# Fitting a minibinder to an anti-sigma factor antagonist

A phenylalanine on a loop marks this site on an anti-sigma factor antagonist from Cyanophyceae. Beside it lie an aspartate, a serine and a largely nonpolar helical surface, faced by two helices of an 85-residue minibinder. Nothing here was assayed: all structures and effects on binding are model predictions.

Target: MELLILTPATQESYGQPPTTITLPMTRLDSTQVTGFKQQYEAQVAGQACHLGIDLSRVEFLDSAGLGALVACHKHVRALGGQMGLIAPRNVILRLLQMTSLDKVLMVYASSEDFANNVGT

Starting binder: SDEEEDEKKLKEMAEAWKKQLKELIEKVIDAAEKGEDDEDIIDEIEELMFALPIAAKLAKKLGVNDPDIREVIKLAQKVLKKLLN

A model of the two together, with the target as the first chain:
Amino acid sequence: MELLILTPATQESYGQPPTTITLPMTRLDSTQVTGFKQQYEAQVAGQACHLGIDLSRVEFLDSAGLGALVACHKHVRALGGQMGLIAPRNVILRLLQMTSLDKVLMVYASSEDFANNVGT
Amino acid sequence: SDEEEDEKKLKEMAEAWKKQLKELIEKVIDAAEKGEDDEDIIDEIEELMFALPIAAKLAKKLGVNDPDIREVIKLAQKVLKKLLN
Repeated sequence: MELLILTPATQESYGQPPTTITLPMTRLDSTQVTGFKQQYEAQVAGQACHLGIDLSRVEFLDSAGLGALVACHKHVRALGGQMGLIAPRNVILRLLQMTSLDKVLMVYASSEDFANNVGT
Repeated sequence: SDEEEDEKKLKEMAEAWKKQLKELIEKVIDAAEKGEDDEDIIDEIEELMFALPIAAKLAKKLGVNDPDIREVIKLAQKVLKKLLN
């Protein structure tokens, strides 16, 4: 089947390259989640894209922060993309593993790793 | 050691999770008492349903036998039953 049969909405969503948001804070908590939500919503802008969230500077993640990451995951998937967590520090990775969220929120070693491997 | 530092940070995160759950429960109760029936209250309920089992698992894995965490979980379950009634 030829790709020209794809619907216009699918074509509009398909063209976005993988992109990465680097979180500037050391604590993703209730004081930071509104800004984070505004940033990722603006980045995806209602279009399908693979979105990487770089956690390399994050040392602390409370339930509001984790909930915001899951909400981002749901939002991106509803638009047809996939979200990834990039370079979490060991303590954050252990948190994800202890809560089994590493099986839902895919972890990548770098933005290059994410860009090369998301969707595969 | 790095392992001891990580465990200390994880316990600090578990305490923060307890505090955040308590605040989320208070928001849901307040909205329910005001008779708010919009999408914001539904989103708060969903966040509570998501966070509760995670906080319980984290507390168990860290060996935290904290009555406050148990009480927050109990209150959250009571609130959810009332709102899903």

Each trial mutates the current lead, initially the starting binder, and is judged against it. Mutations made together share their outcome.

## Trial 1

What do E12→A and W17→S do in the binder's first helix?

Result: The pair is predicted to stabilize the complex greatly and becomes the current lead. Binder W17 lay against target D62, S63 and L66 and hydrogen-bonded to the L61 backbone; S17 bonds to the S63 backbone instead. A12 grazes target F60, where E12 had no steady contact. Losing bulk may let the helix settle, as binder A16 now reaches target D62.

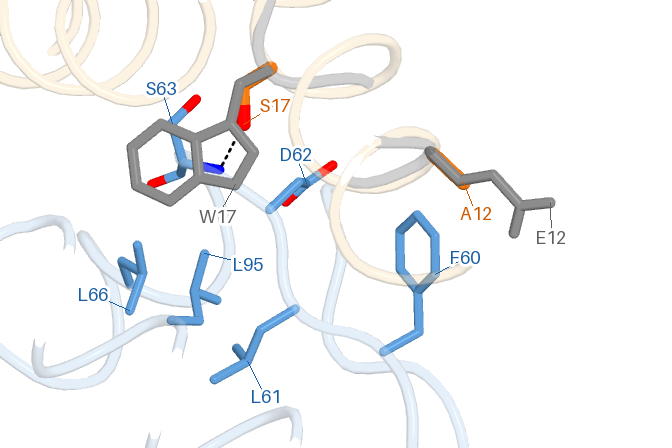
W17→S and E12→A near target F60, D62 and S63, with old side chains gray, new ones orange and target residues blue. Here and below, any dashes link polar atoms that lie close in one sampled model; the text follows the consensus of the predictions, so the two can differ.

## Trial 2

How do D6→I, A16→G and Q20→E fare along that helix?

Result: They are predicted to be very harmful, and no reliable pose emerges. Binder D6 touched target V91, A16 met F60 and D62, and Q20 hydrogen-bonded to S63 and the A64 backbone. Glycine may loosen the helix, and glutamate may repel target D62.

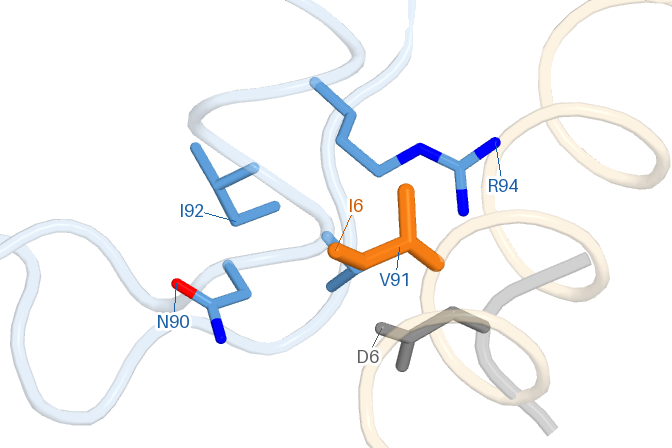
D6→I, overlaid on the earlier pose, near target N90, V91 and R94.

## Trial 3

What happens with A16→K and Q20→V?

Result: This pair is predicted to destabilize the complex severely, leaving its arrangement uncertain. Lysine might complement target D62 but could be too long for the space beside F60. Valine cannot make the side-chain hydrogen bonds of binder Q20.

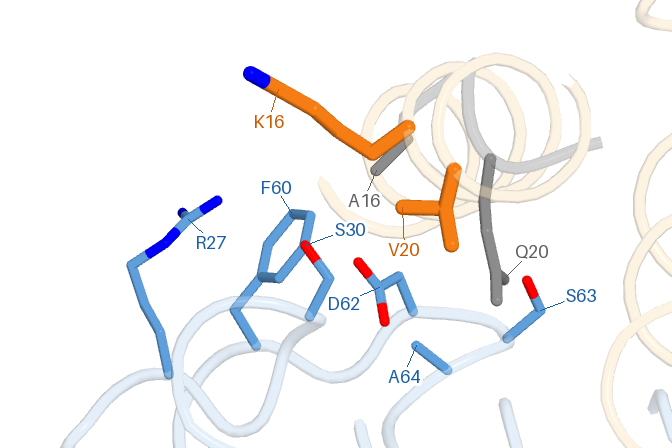
A16→K and Q20→V near target F60, D62, S63 and A64.

## Trial 4

What follows from A12→S, A16→E and, in the second helix, K57→R?

Result: The set is predicted to be strongly harmful. Binder S12 still grazes target F60, and R57 adds a backbone hydrogen bond to its contact with target T99. Binder E16 keeps alanine's neighbors but puts negative charge beside target D62, a plausible cause.

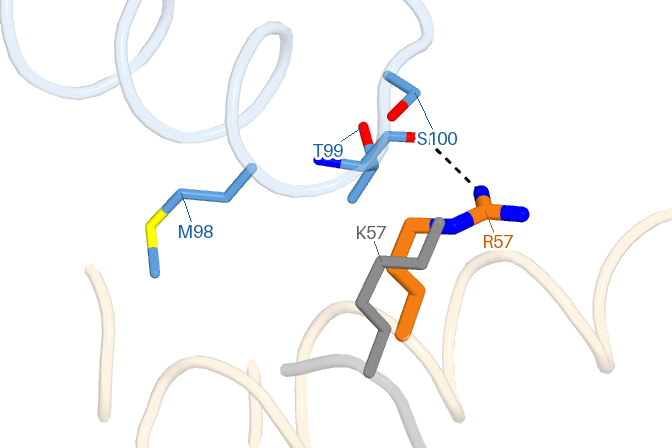
K57→R near target M98, T99 and S100.

## Trial 5

How does the binder respond to L10→V and L62→F?

Result: Together they are predicted to destabilize the complex markedly. Binder L10 spanned target V91, R94, L95 and M98, whereas valine reaches only M98. Binder F62 meets M98 as leucine did, so shortening position 10 seems the likelier problem.

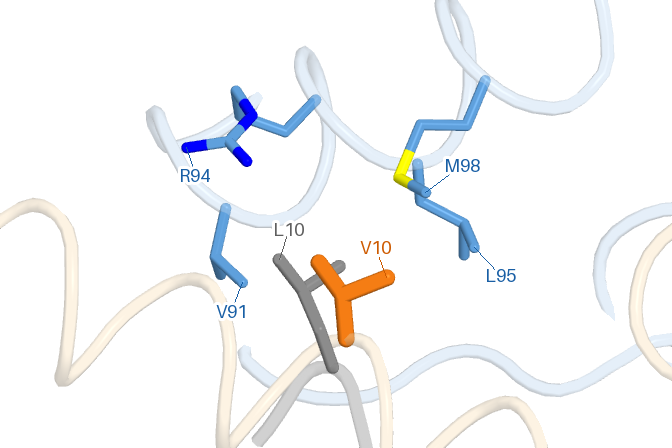
L10→V near target V91, R94, L95 and M98.

## Trial 6

What about L10→F with I54→R?

Result: The combination is predicted to be very harmful, and the binder cannot be placed reliably. Binder I54 rested against target S63 and T99, where a long, charged arginine may fit poorly. A rigid ring at position 10 may also fail to follow the surface leucine covered.

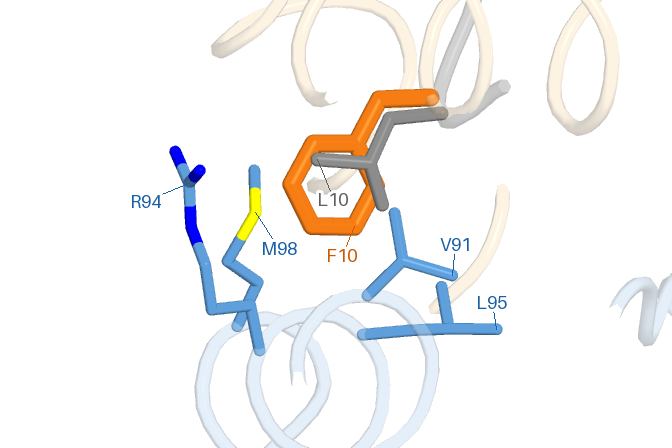
L10→F near target V91, R94, L95 and M98.

## Trial 7

What is the effect of K9→A, M13→F and the loop mutation D37→E?

Result: The trio is predicted to destabilize the complex greatly, with no trustworthy pose. Binder K9 touched target V91, and M13 nestled against F60, L61 and I92; binder D37 had no steady partner. Phenylalanine may be too stiff to replace flexible methionine.

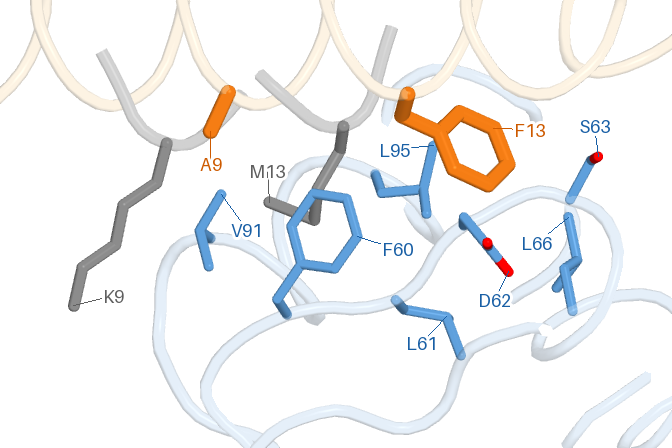
M13→F and K9→A near target F60, L61 and V91.

## Trial 8

How do S17→Y, K61→M and L62→K change things?

Result: They are predicted to be highly harmful. Binder Y17 keeps serine's hydrogen bond to the target S63 backbone and adds one to the D62 backbone, yet A16 loses target D62, suggesting crowding. Binder M61 still meets target M98, but K62 gives up leucine's nonpolar contact with it.

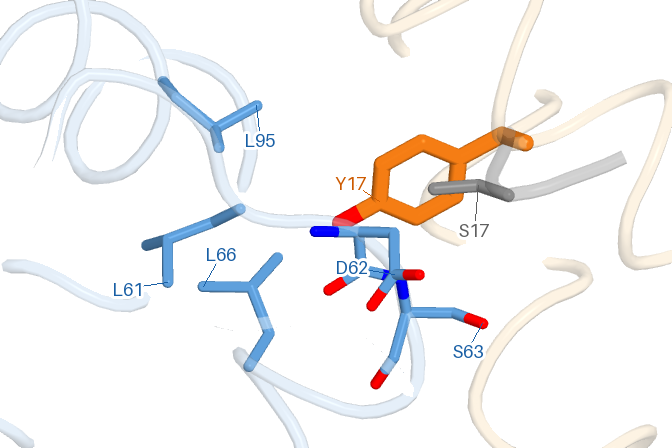
S17→Y near target L61, D62, S63 and L66.

## Trial 9

What do L10→Y, M13→R and L58→N do together?

Result: This set is predicted to destabilize the complex sharply, and its pose is unresolved. Binder L58 covered target L95, M98 and T99, adjoining the surfaces under L10 and M13. Covering this greasy region with polar or charged groups probably costs them water without supplying partners.

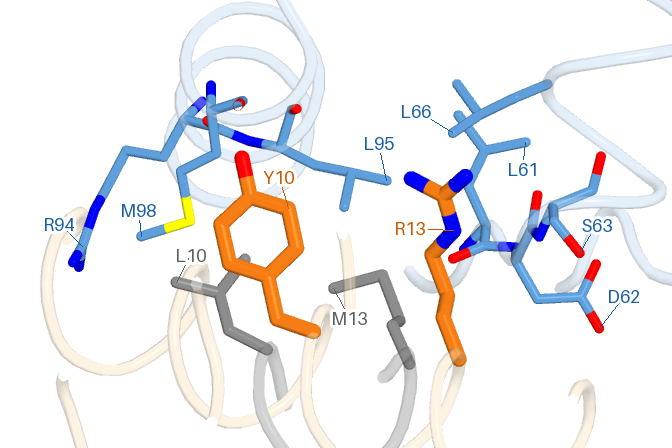
M13→R and L10→Y, overlaid on the earlier pose, near target L61, L95 and M98.

## Trial 10

What happens with D2→E, Q20→N and, in the third helix, L83→Y?

Result: These mutations are predicted to be helpful, and the variant becomes the current lead. Binder N20 keeps a hydrogen bond to target S63 and trades the A64 backbone for D62, while M13 gains target L95. The shorter amide may suit this polar spot, though positions 2 and 83 could contribute despite having no steady target contact before or after.

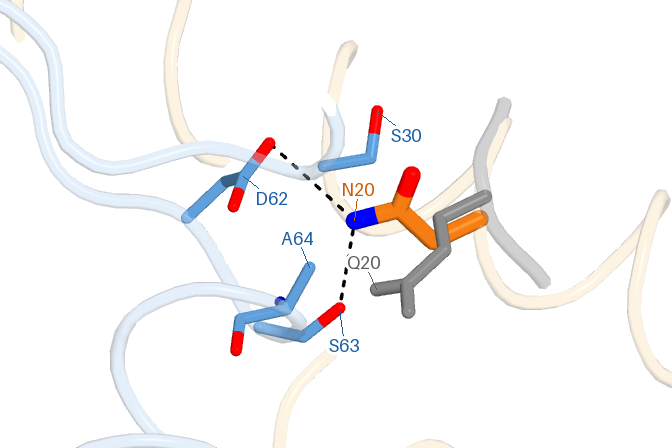
Q20→N near target D62, S63 and A64.

## Trial 11

How do K9→E, F50→L and L58→A fare?

Result: The trio is predicted to be very harmful. Binder F50 covered target L66, G67, V70 and L101; leucine only brushes V70 and K74. Binder A58 and E9 just skim their predecessors' partners. A new salt bridge from binder E47 to target K37 apparently cannot offset the lost packing.

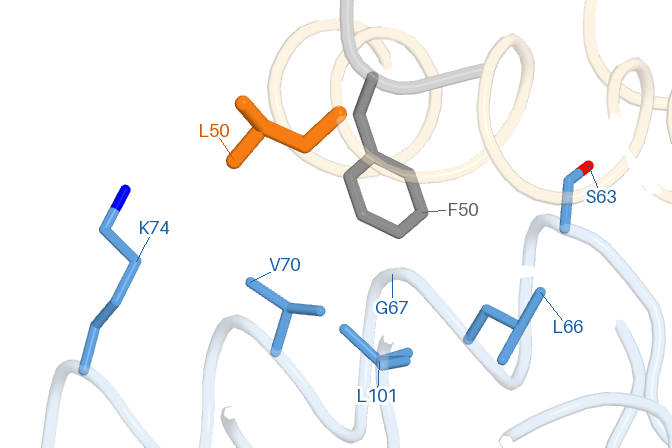
F50→L near target L66, G67, V70, K74 and L101.

## Trial 12

What comes of I41→F, I42→K and I54→V in the second helix?

Result: The set is predicted to stabilize the complex and is carried forward as the current lead. Binder V54 keeps target S63 but leaves T99, and N20 exchanges its D62 bond for contact with target A64. Positions 41 and 42 have no steady target contact in either version. The contacts do not explain the gain.

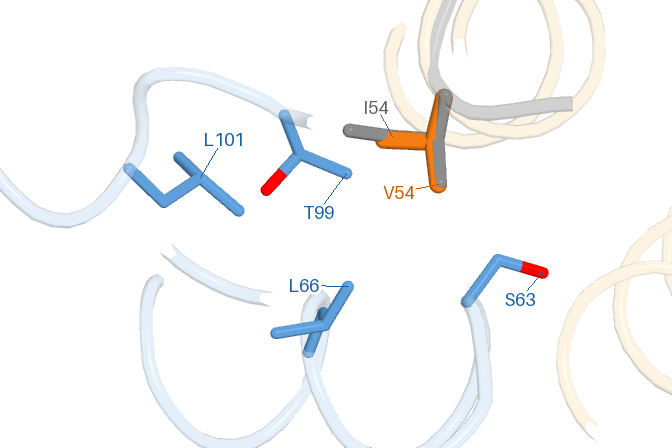
I54→V near target S63, L66, T99 and L101.

## Trial 13

What is the effect of A16→F, S17→H and K57→V?

Result: They are predicted to destabilize the complex severely, with no dependable pose. Rings replace the small binder residues facing target F60, D62 and S63, possibly holding the helix away. Valine is also probably too short to keep lysine's hydrogen bond to the target T99 backbone.

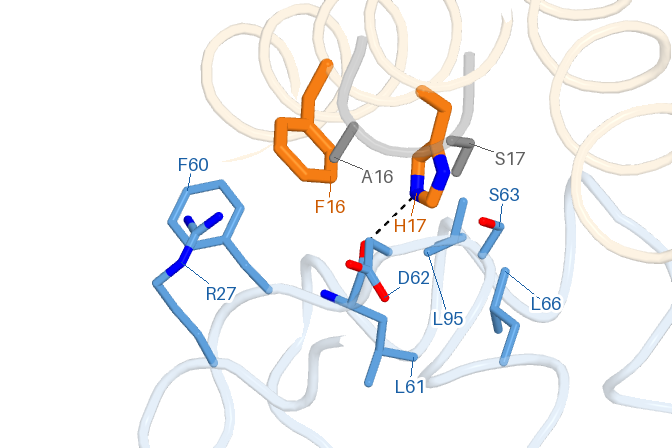
A16→F and S17→H near target F60, D62 and S63.

## Trial 14

How does the interface take L10→F and M13→Y?

Result: The pair is predicted to be strongly harmful, and the binder's placement is uncertain. In the current lead, binder M13 fits among target F60, L61, V91, I92 and L95, with L10 sharing V91 and L95. Neighboring aromatic rings may overfill this space.

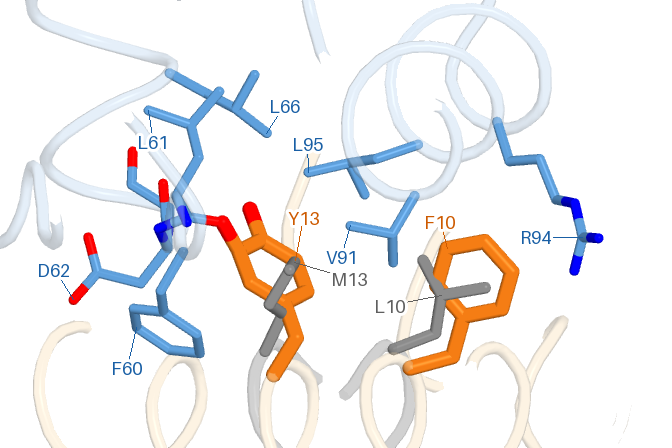
M13→Y and L10→F near target F60, L61, V91 and L95.

## Trial 15

What do F50→Y and L58→M do?

Result: These mutations are predicted to destabilize the complex substantially. Binder Y50 keeps target G67 and V70 but shifts from L66 and L101 toward A71 and K74, perhaps to accommodate its hydroxyl. Binder M58 retains target L95 but exchanges M98 and T99 for S63.

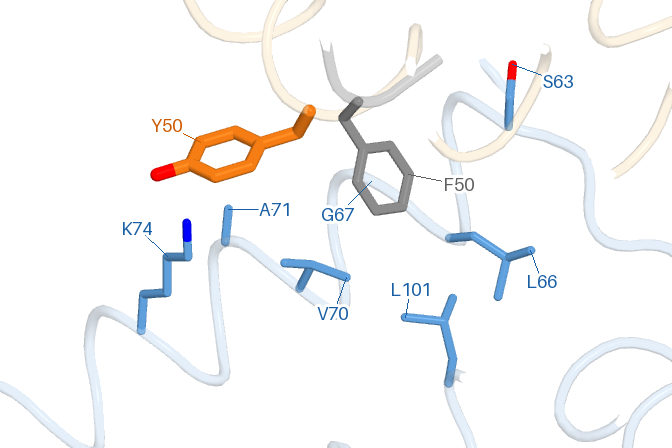
F50→Y near target L66, V70, A71, K74 and L101.

## Trial 16

What follows from L10→F with F50→W?

Result: The pair is predicted to be very harmful. Binder F10 loses target R94, and W50 keeps only G67 of phenylalanine's partners. Binder M13 also loses target V91 and I92, suggesting that the larger rings disturb the wider fit.

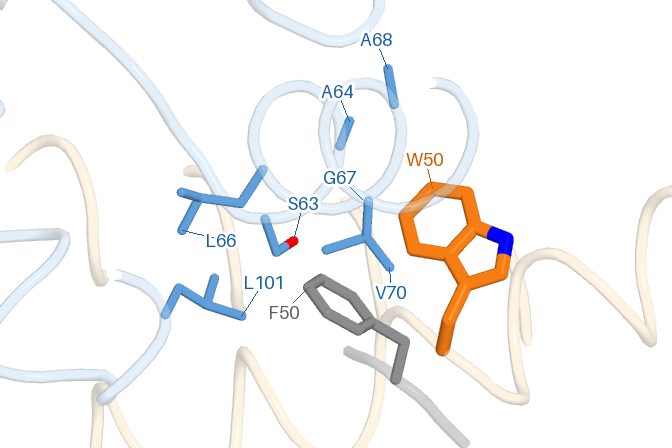
F50→W near target L66, G67, V70 and L101.

## What this target wants

The best design comes from trial 12 and is predicted to form a far more stable complex than the starting binder, with a confidently modelled interface. It carries D2→E, E12→A, W17→S, Q20→N, I41→F, I42→K, I54→V and L83→Y.

Final binder: SEEEEDEKKLKAMAEASKKNLKELIEKVIDAAEKGEDDEDFKDEIEELMFALPVAAKLAKKLGVNDPDIREVIKLAQKVLKKYLN

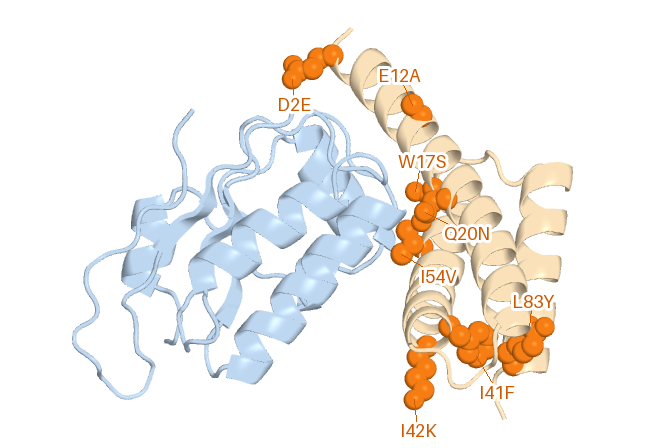
The final complex, with the target pale blue, the binder pale orange and side chains that differ from the start as orange spheres.

Since no mutation was tested alone, these preferences are inferences. The predictions favor a closely fitted nonpolar core: binder L10 and M13 over target V91 and L95, L58 and L62 against M98, and F50 across L66, G67, V70 and L101. Every variant replacing L10, M13, F50 or L58 fared much worse, whether the substitute was smaller, larger or more polar.

Along the target's F60 to A64 stretch, they favor compact binder residues: alanine at 16, serine at 17 and asparagine at 20, the last two hydrogen-bonding to target S63, with valine nearby at 54. At the rim, the modelled binder links D6 to target N90, E7 to R94 and K57 to the T99 backbone. The predictions argue against bulk at 16 and 17, negative charge beside target D62, and polar groups in the nonpolar core.